# Editing an antibody Fv against a Y3-like glycan binding protein

The target is the glycan binding protein Y3-like domain-containing protein from Exidia glandulosa HHB12029.

Target sequence: MRVLLISCVITLGLFVRGTRAGCFGGNGQVLDCSAHIDPFCTTQTTAFAAGDTLHACYGQEGHRCDLMTQNLGTANTSKFNDCVTAMNLMQIQCNGMGGTFQVGNFLYTYDPNSPTCALLD

Starting Fv (H: and L: mark its heavy and light chains, each numbered sequentially): VH: EVQLQQSGPELVKPGASVKISCKASGYTLTSSHINWMKQSPEKSLEWIGEIIPGTGETTDNQKFKAKATLTVDKSSSTAYMQLKSLTSEDSAVYYCARPSVRYWGQGTSVTVSS VL: DIVLTQSPASLAVSLGQRATISCRASESVSEDSLKYLQWYQQKPGQPPKVLIYAGSFLFSGVPARFSGSGSGTDFSLNIHPVEEDDIAMYFCQQDFDDHTTFGGGTKLEIK

All the structures and binding effects here are computed predictions, not measurements.

## L:Y36V

Here's the takeaway for L:Y36V: predicted binding deteriorates. In the starting design, this CDR-L1 tyrosine lies against target N81, D82 and T85 and hydrogen bonds to D82. The variant has no reliable pose to inspect, but valine lacks both the reach and the hydroxyl, which probably matters. The start remains the baseline.

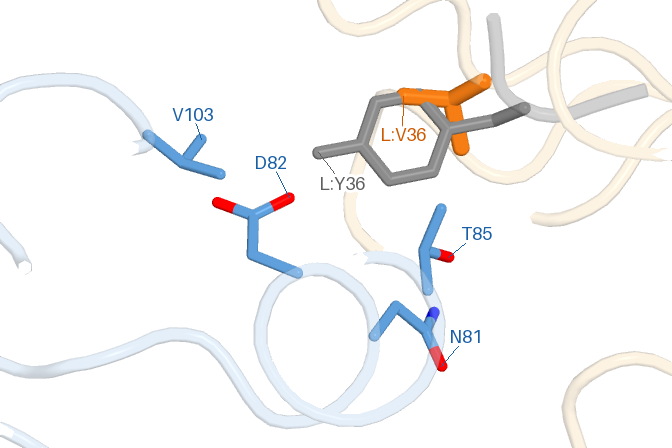
L:Y36V near target N81, D82, T85 and V103, with the old side chain gray, the new one orange and the target's residues blue. The close-ups each come from a single predicted structure, whose polar contacts are dashed; the discussion ignores those that don't recur across predictions.

## L:D32N + L:D95S

Note: L:D32N + L:D95S is expected to strengthen the complex. In CDR-L1, L:N32 rests against target V103 and G104, where the aspartate hydrogen bonded to the G104 backbone. In CDR-L3, L:S95 keeps the backbone hydrogen bond to N81. Elsewhere, H:S100 gains a hydrogen bond to N88 and H:Y103 gains one to S34, while L:D97 loses its bond to N81.

Removing two negative charges may suit a surface that carries acidic residues such as D82, though neither edit can be credited alone. Both enter the baseline.

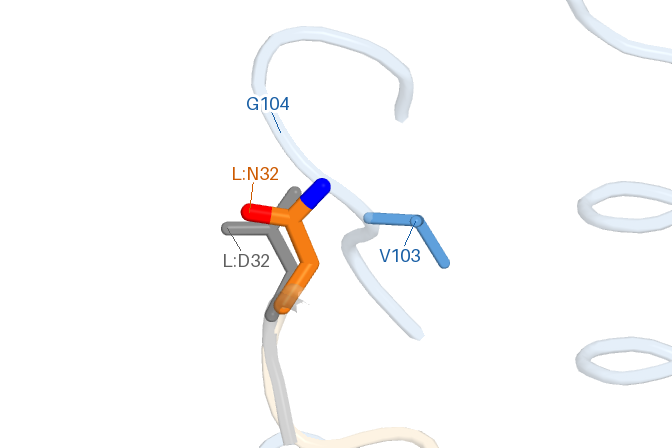
L:D32N beside target V103 and G104.

## H:Y103R

Set against the baseline, H:Y103R is predicted to bind less well. The CDR-H3 tyrosine hydrogen bonds to target S34 and leans on A35, whereas arginine finds no stable contact. H:Y27 picks up A35, apparently without making up the loss. A rigid ring seems to suit this spot better than a flexible cation, so tyrosine stays.

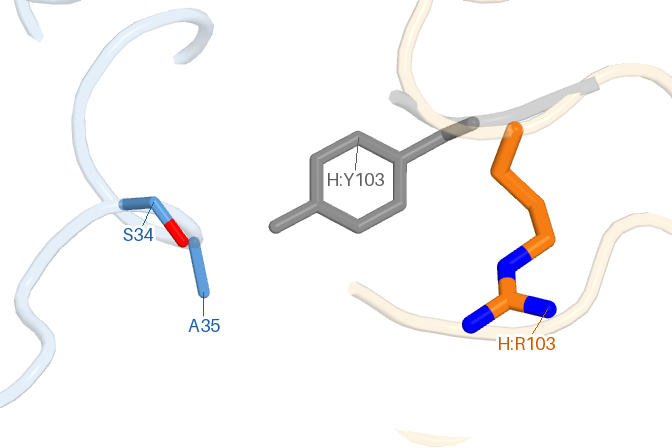
H:Y103R near target S34 and A35.

## L:Y53Q + L:L58F

The takeaway for L:Y53Q + L:L58F is that predicted binding deteriorates sharply. L:Y53 is a framework residue, yet it covers target T85, N88, L89 and I92 and hydrogen bonds to N88. L:L58, in CDR-L2, only grazes I92. The variant cannot be placed with confidence. Losing the broad aromatic contact is the likelier cause, but the phenylalanine could contribute. Neither edit is kept.

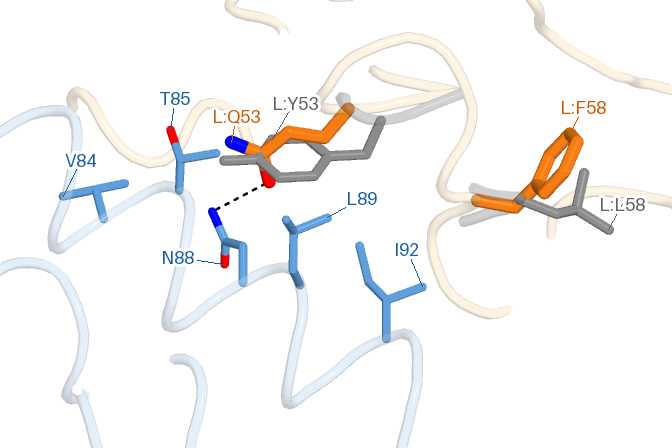
L:Y53Q + L:L58F near target V84, T85, N88, L89 and I92.

## L:A54L

Note that L:A54L is expected to weaken the complex greatly. This CDR-L2 alanine sits against target L89, and with leucine no dependable pose emerges. A larger hydrophobe facing a leucine sounds attractive, but the space probably fits little more than a methyl group. The baseline keeps alanine.

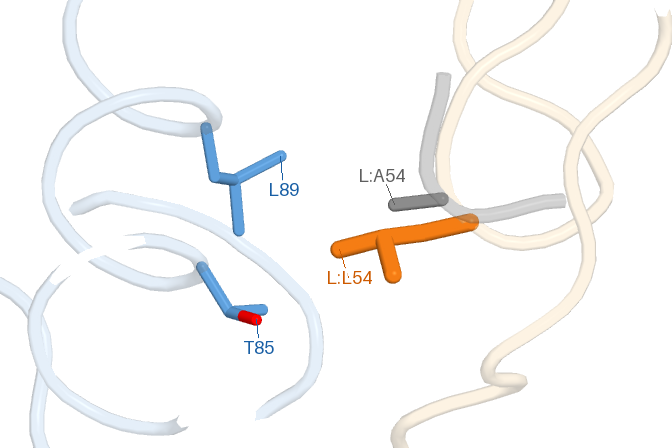
L:A54L near target T85 and L89.

## L:S33H + L:L58G

Compared with the baseline, L:S33H + L:L58G is indistinguishable in predicted binding. L:S33 in CDR-L1 brushes target R20, and histidine brushes G18 and T19 instead. L:58 stays at the fringe of I92 even as glycine. H:S100 loses its hydrogen bond to N88, with no evident net cost. Both edited positions look peripheral, and the baseline is unchanged.

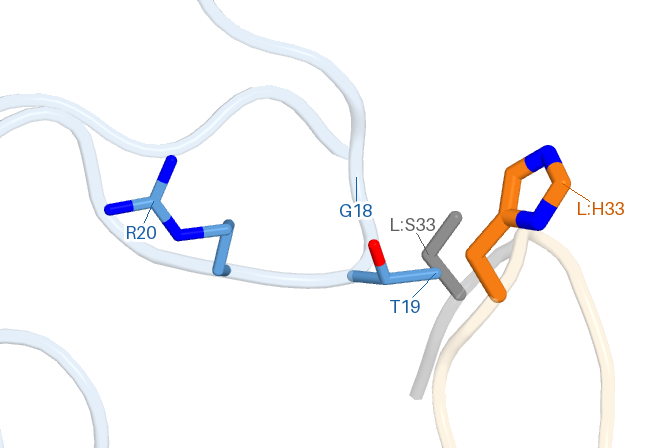
L:S33H near target G18, T19 and R20.

## H:R102H + L:N32D

Here's the takeaway for H:R102H + L:N32D: modelled binding gets worse. H:R102 in CDR-H3 lies along target S34 and hydrogen bonds to N88 and Q91, while the shorter histidine only skims N88. H:S100 also loses its bonds to D38 and N88. Aspartate at L:32 keeps the contacts with V103 and G104, so the arginine looks like the main loss, although the restored negative charge may add to it. Both edits are dropped.

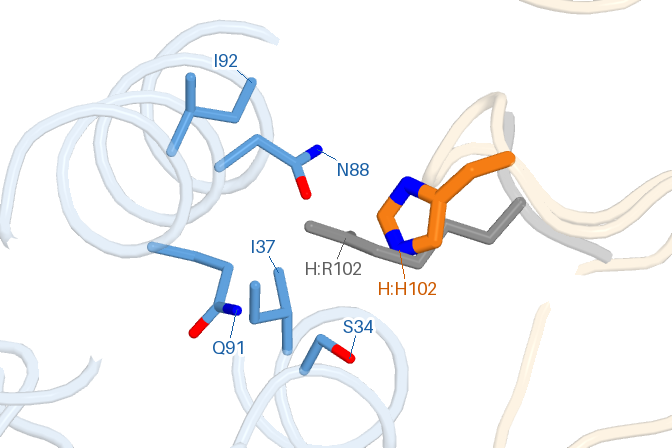
H:R102H near target S34, I37, N88, Q91 and I92.

## H:H33R

Note: H:H33R is expected to make the complex stronger. The CDR-H1 histidine touches target T42 and F80, and arginine retains only F80. Next door, H:S32 gains contact with P39, while H:S100 loses its bond to N88. These contacts don't clearly explain the gain. Arginine may sit favorably against the F80 ring, or its charge may complement nearby D38. It joins the baseline.

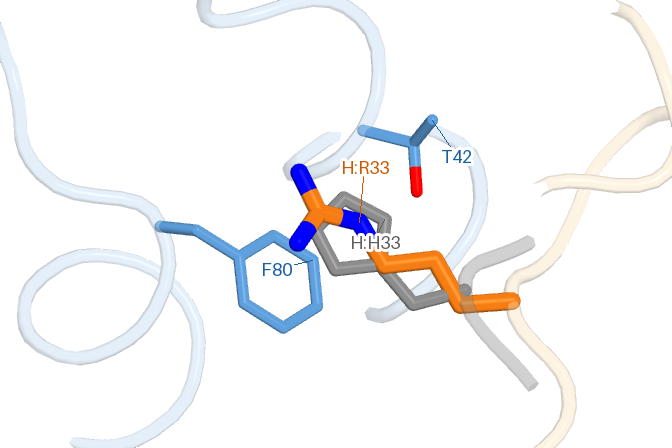
H:H33R beside target T42 and F80.

## H:S31N

Against that baseline, H:S31N is predicted to be the superior binder. Serine at this CDR-H1 position touches only target P39. Asparagine reaches P39, T42 and T43 and makes a backbone hydrogen bond to T42.

Its neighbors shift too: H:S32 trades its P39 contact for a hydrogen bond to D38, H:R33 bonds to T42, and H:I52 in CDR-H2 meets T42. H:S100 gives up a backbone bond to D38. The larger polar side chain seems to seat the whole loop better on this helix, and it is carried forward.

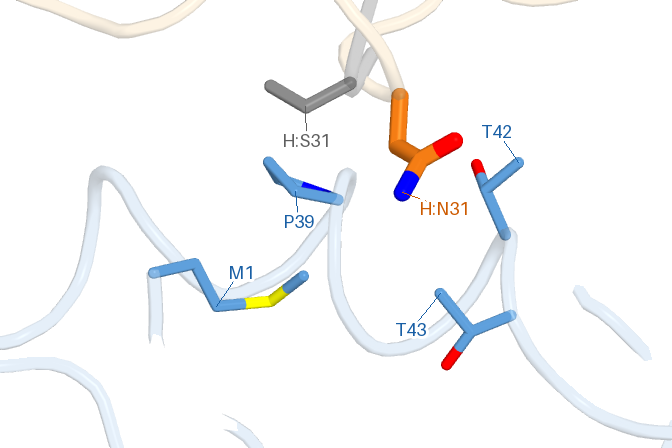
H:S31N with target M1, P39, T42 and T43.

## H:R33K + H:R102W

The takeaway for H:R33K + H:R102W is a decline in predicted binding. Lysine keeps target F80 but loses the hydrogen bond to T42. Tryptophan makes only glancing contact with N88, giving up S34 and the bonds to N88 and Q91. H:N31 and H:I52 also lose packing against T42, and H:S32 loses its bond to D38. Neither charge nor bulk appears to replace a guanidinium group, though the two effects can't be separated. Both arginines stay.

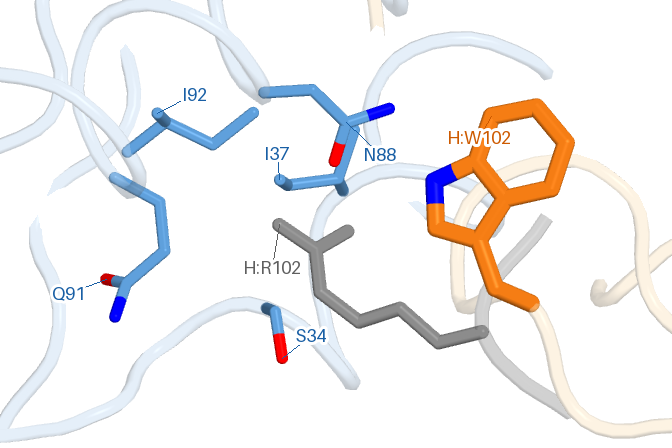
H:R102W near target S34, I37, N88, Q91 and I92.

## L:Y53N + L:F57Y

Note that L:Y53N + L:F57Y is expected to weaken the complex substantially. Asparagine at L:53 retains only target I92, abandoning T85, L89 and the hydrogen-bonded N88. In CDR-L2, L:Y57 keeps the phenylalanine's contacts with L89 and Q93 and adds I92.

Farther away, L:S33 bonds to the G18 backbone and L:Y36 gains packing on D82, but H:N31 loses packing on T42, H:S32 loses D38 and H:R102 loses S34. The missing L:53 ring is the likelier culprit, perhaps by unsettling the whole pose. The baseline stands.

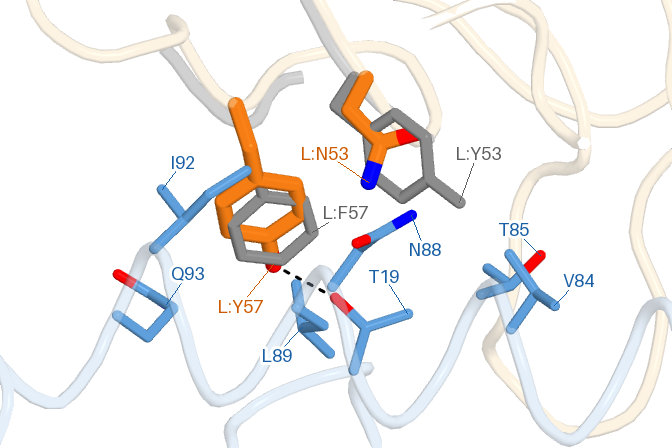
L:Y53N + L:F57Y with target T19, V84, T85, N88, L89, I92 and Q93.

## H:R102E

Set beside the baseline, H:R102E is inferior in predicted binding. Glutamate holds none of arginine's contacts with target S34, N88 and Q91. H:S100 gains contact with I37, and L:D98 loses a hydrogen bond to N81. This single edit shows that the position matters in its own right. Histidine, tryptophan and glutamate all miss the N88 and Q91 bonds, suggesting a need for a long side chain with several donors. Arginine is retained.

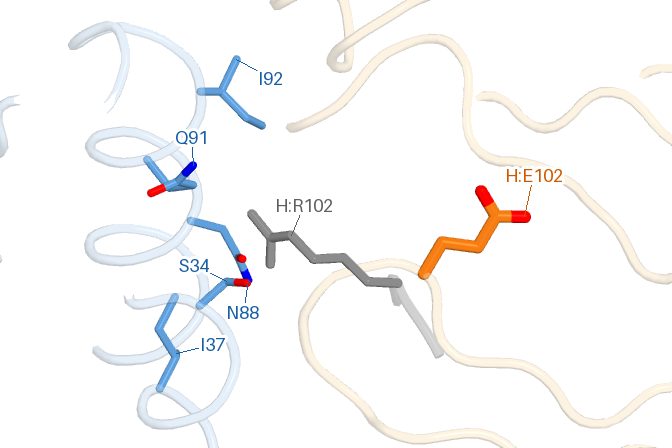
H:R102E near target S34, I37, N88, Q91 and I92.

## L:N32S + L:L34F

Here's the takeaway for L:N32S + L:L34F: computed binding falls. Serine at L:32 loses hold of target V103. Phenylalanine at L:34, also in CDR-L1, keeps leucine's contacts with T85, F101 and V103 and adds A86 and L89. Touching more residues need not mean fitting better: the ring may crowd the patch, or the loss at L:32 may outweigh any benefit. Neither edit goes forward.

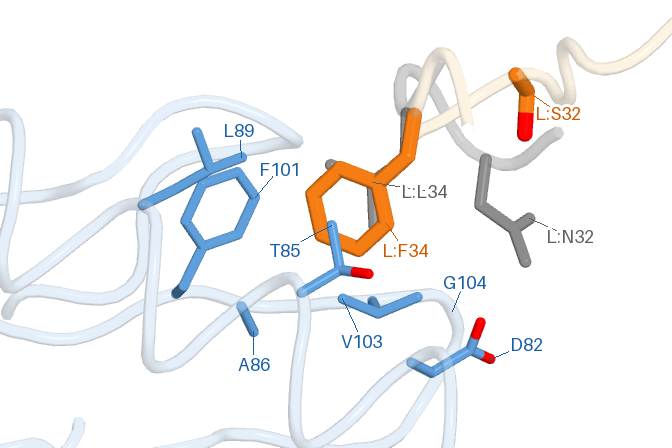
L:N32S + L:L34F with target D82, T85, A86, L89, F101, V103 and G104.

## H:S100G

Note: H:S100G is expected to leave the complex about as strong as before. In this baseline, the CDR-H3 serine only brushes target D38, V84 and N88, and glycine still brushes the last two. The hydroxyl seems dispensable, which fits the way its hydrogen bonds come and go in earlier variants. With no clear gain, serine stays.

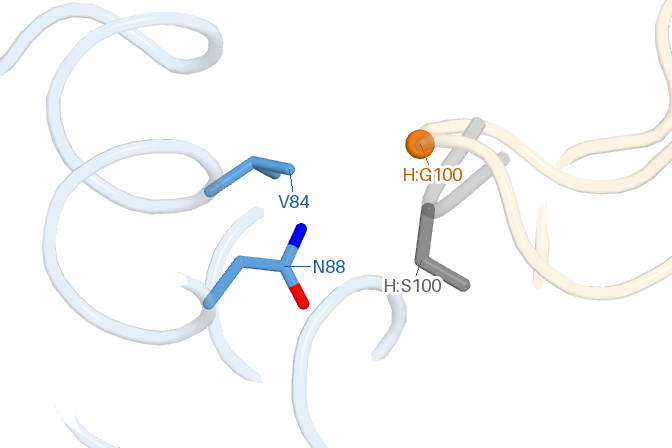
H:S100G near target V84 and N88.

## H:R33H

Measured against the baseline in the model, H:R33H is predicted to bind far less well. Histidine touches target T42 and F80 but lacks arginine's hydrogen bond to T42. H:N31 and H:I52 lose their packing on T42, and H:S32 loses its bond to D38.

The same neighboring contacts vanish in the variant with lysine here. Reversal also costs more than H:H33R first gains, which suggests that H:R33 and H:N31 cooperate. Arginine stays.

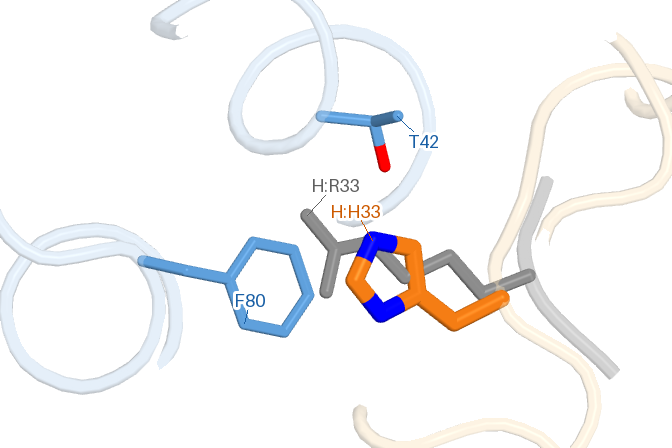
H:R33H beside target T42 and F80.

## L:Y53R + L:S95F

The takeaway for L:Y53R + L:S95F is a steep drop in predicted binding. The edits replace the tyrosine spanning target T85, N88, L89 and I92 and put a bulky ring at the serine whose backbone bonds to N81. No trustworthy pose results, and either edit could be responsible. Every variant lacking L:Y53 fares much worse, although each carries a second edit. The baseline is kept.

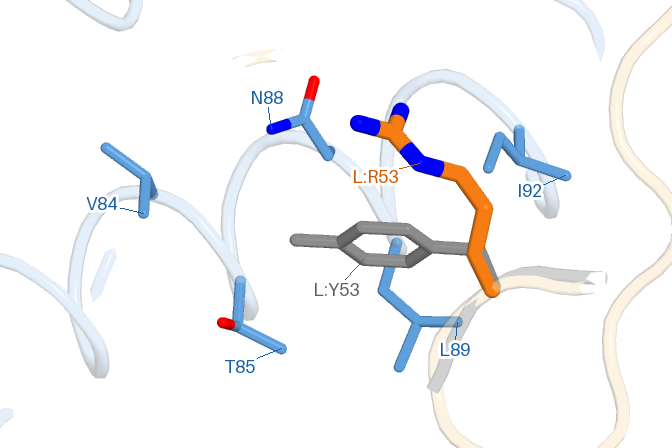
L:Y53R near target V84, T85, N88, L89 and I92.

## The best design and what the target favors

The best design carries H:S31N + H:H33R + L:D32N + L:D95S. It is predicted to bind far better than the start, with a confidently modelled interface.

Final Fv: VH: EVQLQQSGPELVKPGASVKISCKASGYTLTNSRINWMKQSPEKSLEWIGEIIPGTGETTDNQKFKAKATLTVDKSSSTAYMQLKSLTSEDSAVYYCARPSVRYWGQGTSVTVSS VL: DIVLTQSPASLAVSLGQRATISCRASESVSENSLKYLQWYQQKPGQPPKVLIYAGSFLFSGVPARFSGSGSGTDFSLNIHPVEEDDIAMYFCQQSFDDHTTFGGGTKLEIK

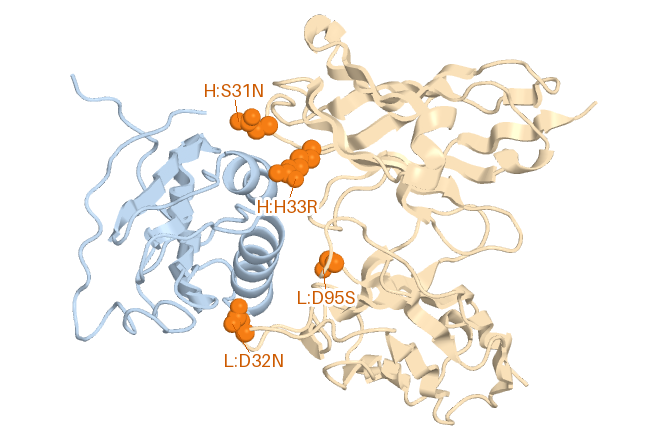
The whole final complex, with the target pale blue, the binder pale orange and side chains that differ from the start as orange spheres.

Along the target helix from D38 to T43, the predictions favor polar side chains that work together. H:N31 and H:R33 engage T42, H:S32 hydrogen bonds to D38, and the unedited H:R98 forms a salt bridge with D38. Nearby, they favor tyrosine at H:103 for S34 and the long reach of H:R102 for N88 and Q91.

Along the stretch from N81 to Q93, they favor aromatic cover with well-placed hydroxyls: L:Y36 for D82, and probably L:Y53 for N88 and its hydrophobic neighbors. L:F57 and L:F59 complete the cover over L89 and I92. Alanine suits L:54, leucine serves at L:34 against F101 and V103, and neutral L:N32 and L:S95 are preferred as a pair over aspartates.

The predictions argue against replacing those tyrosines or the arginines at H:33 and H:102, and against adding bulk at L:54. L:33, L:58 and H:100 look more tolerant, though no edit tried there brings a predicted gain.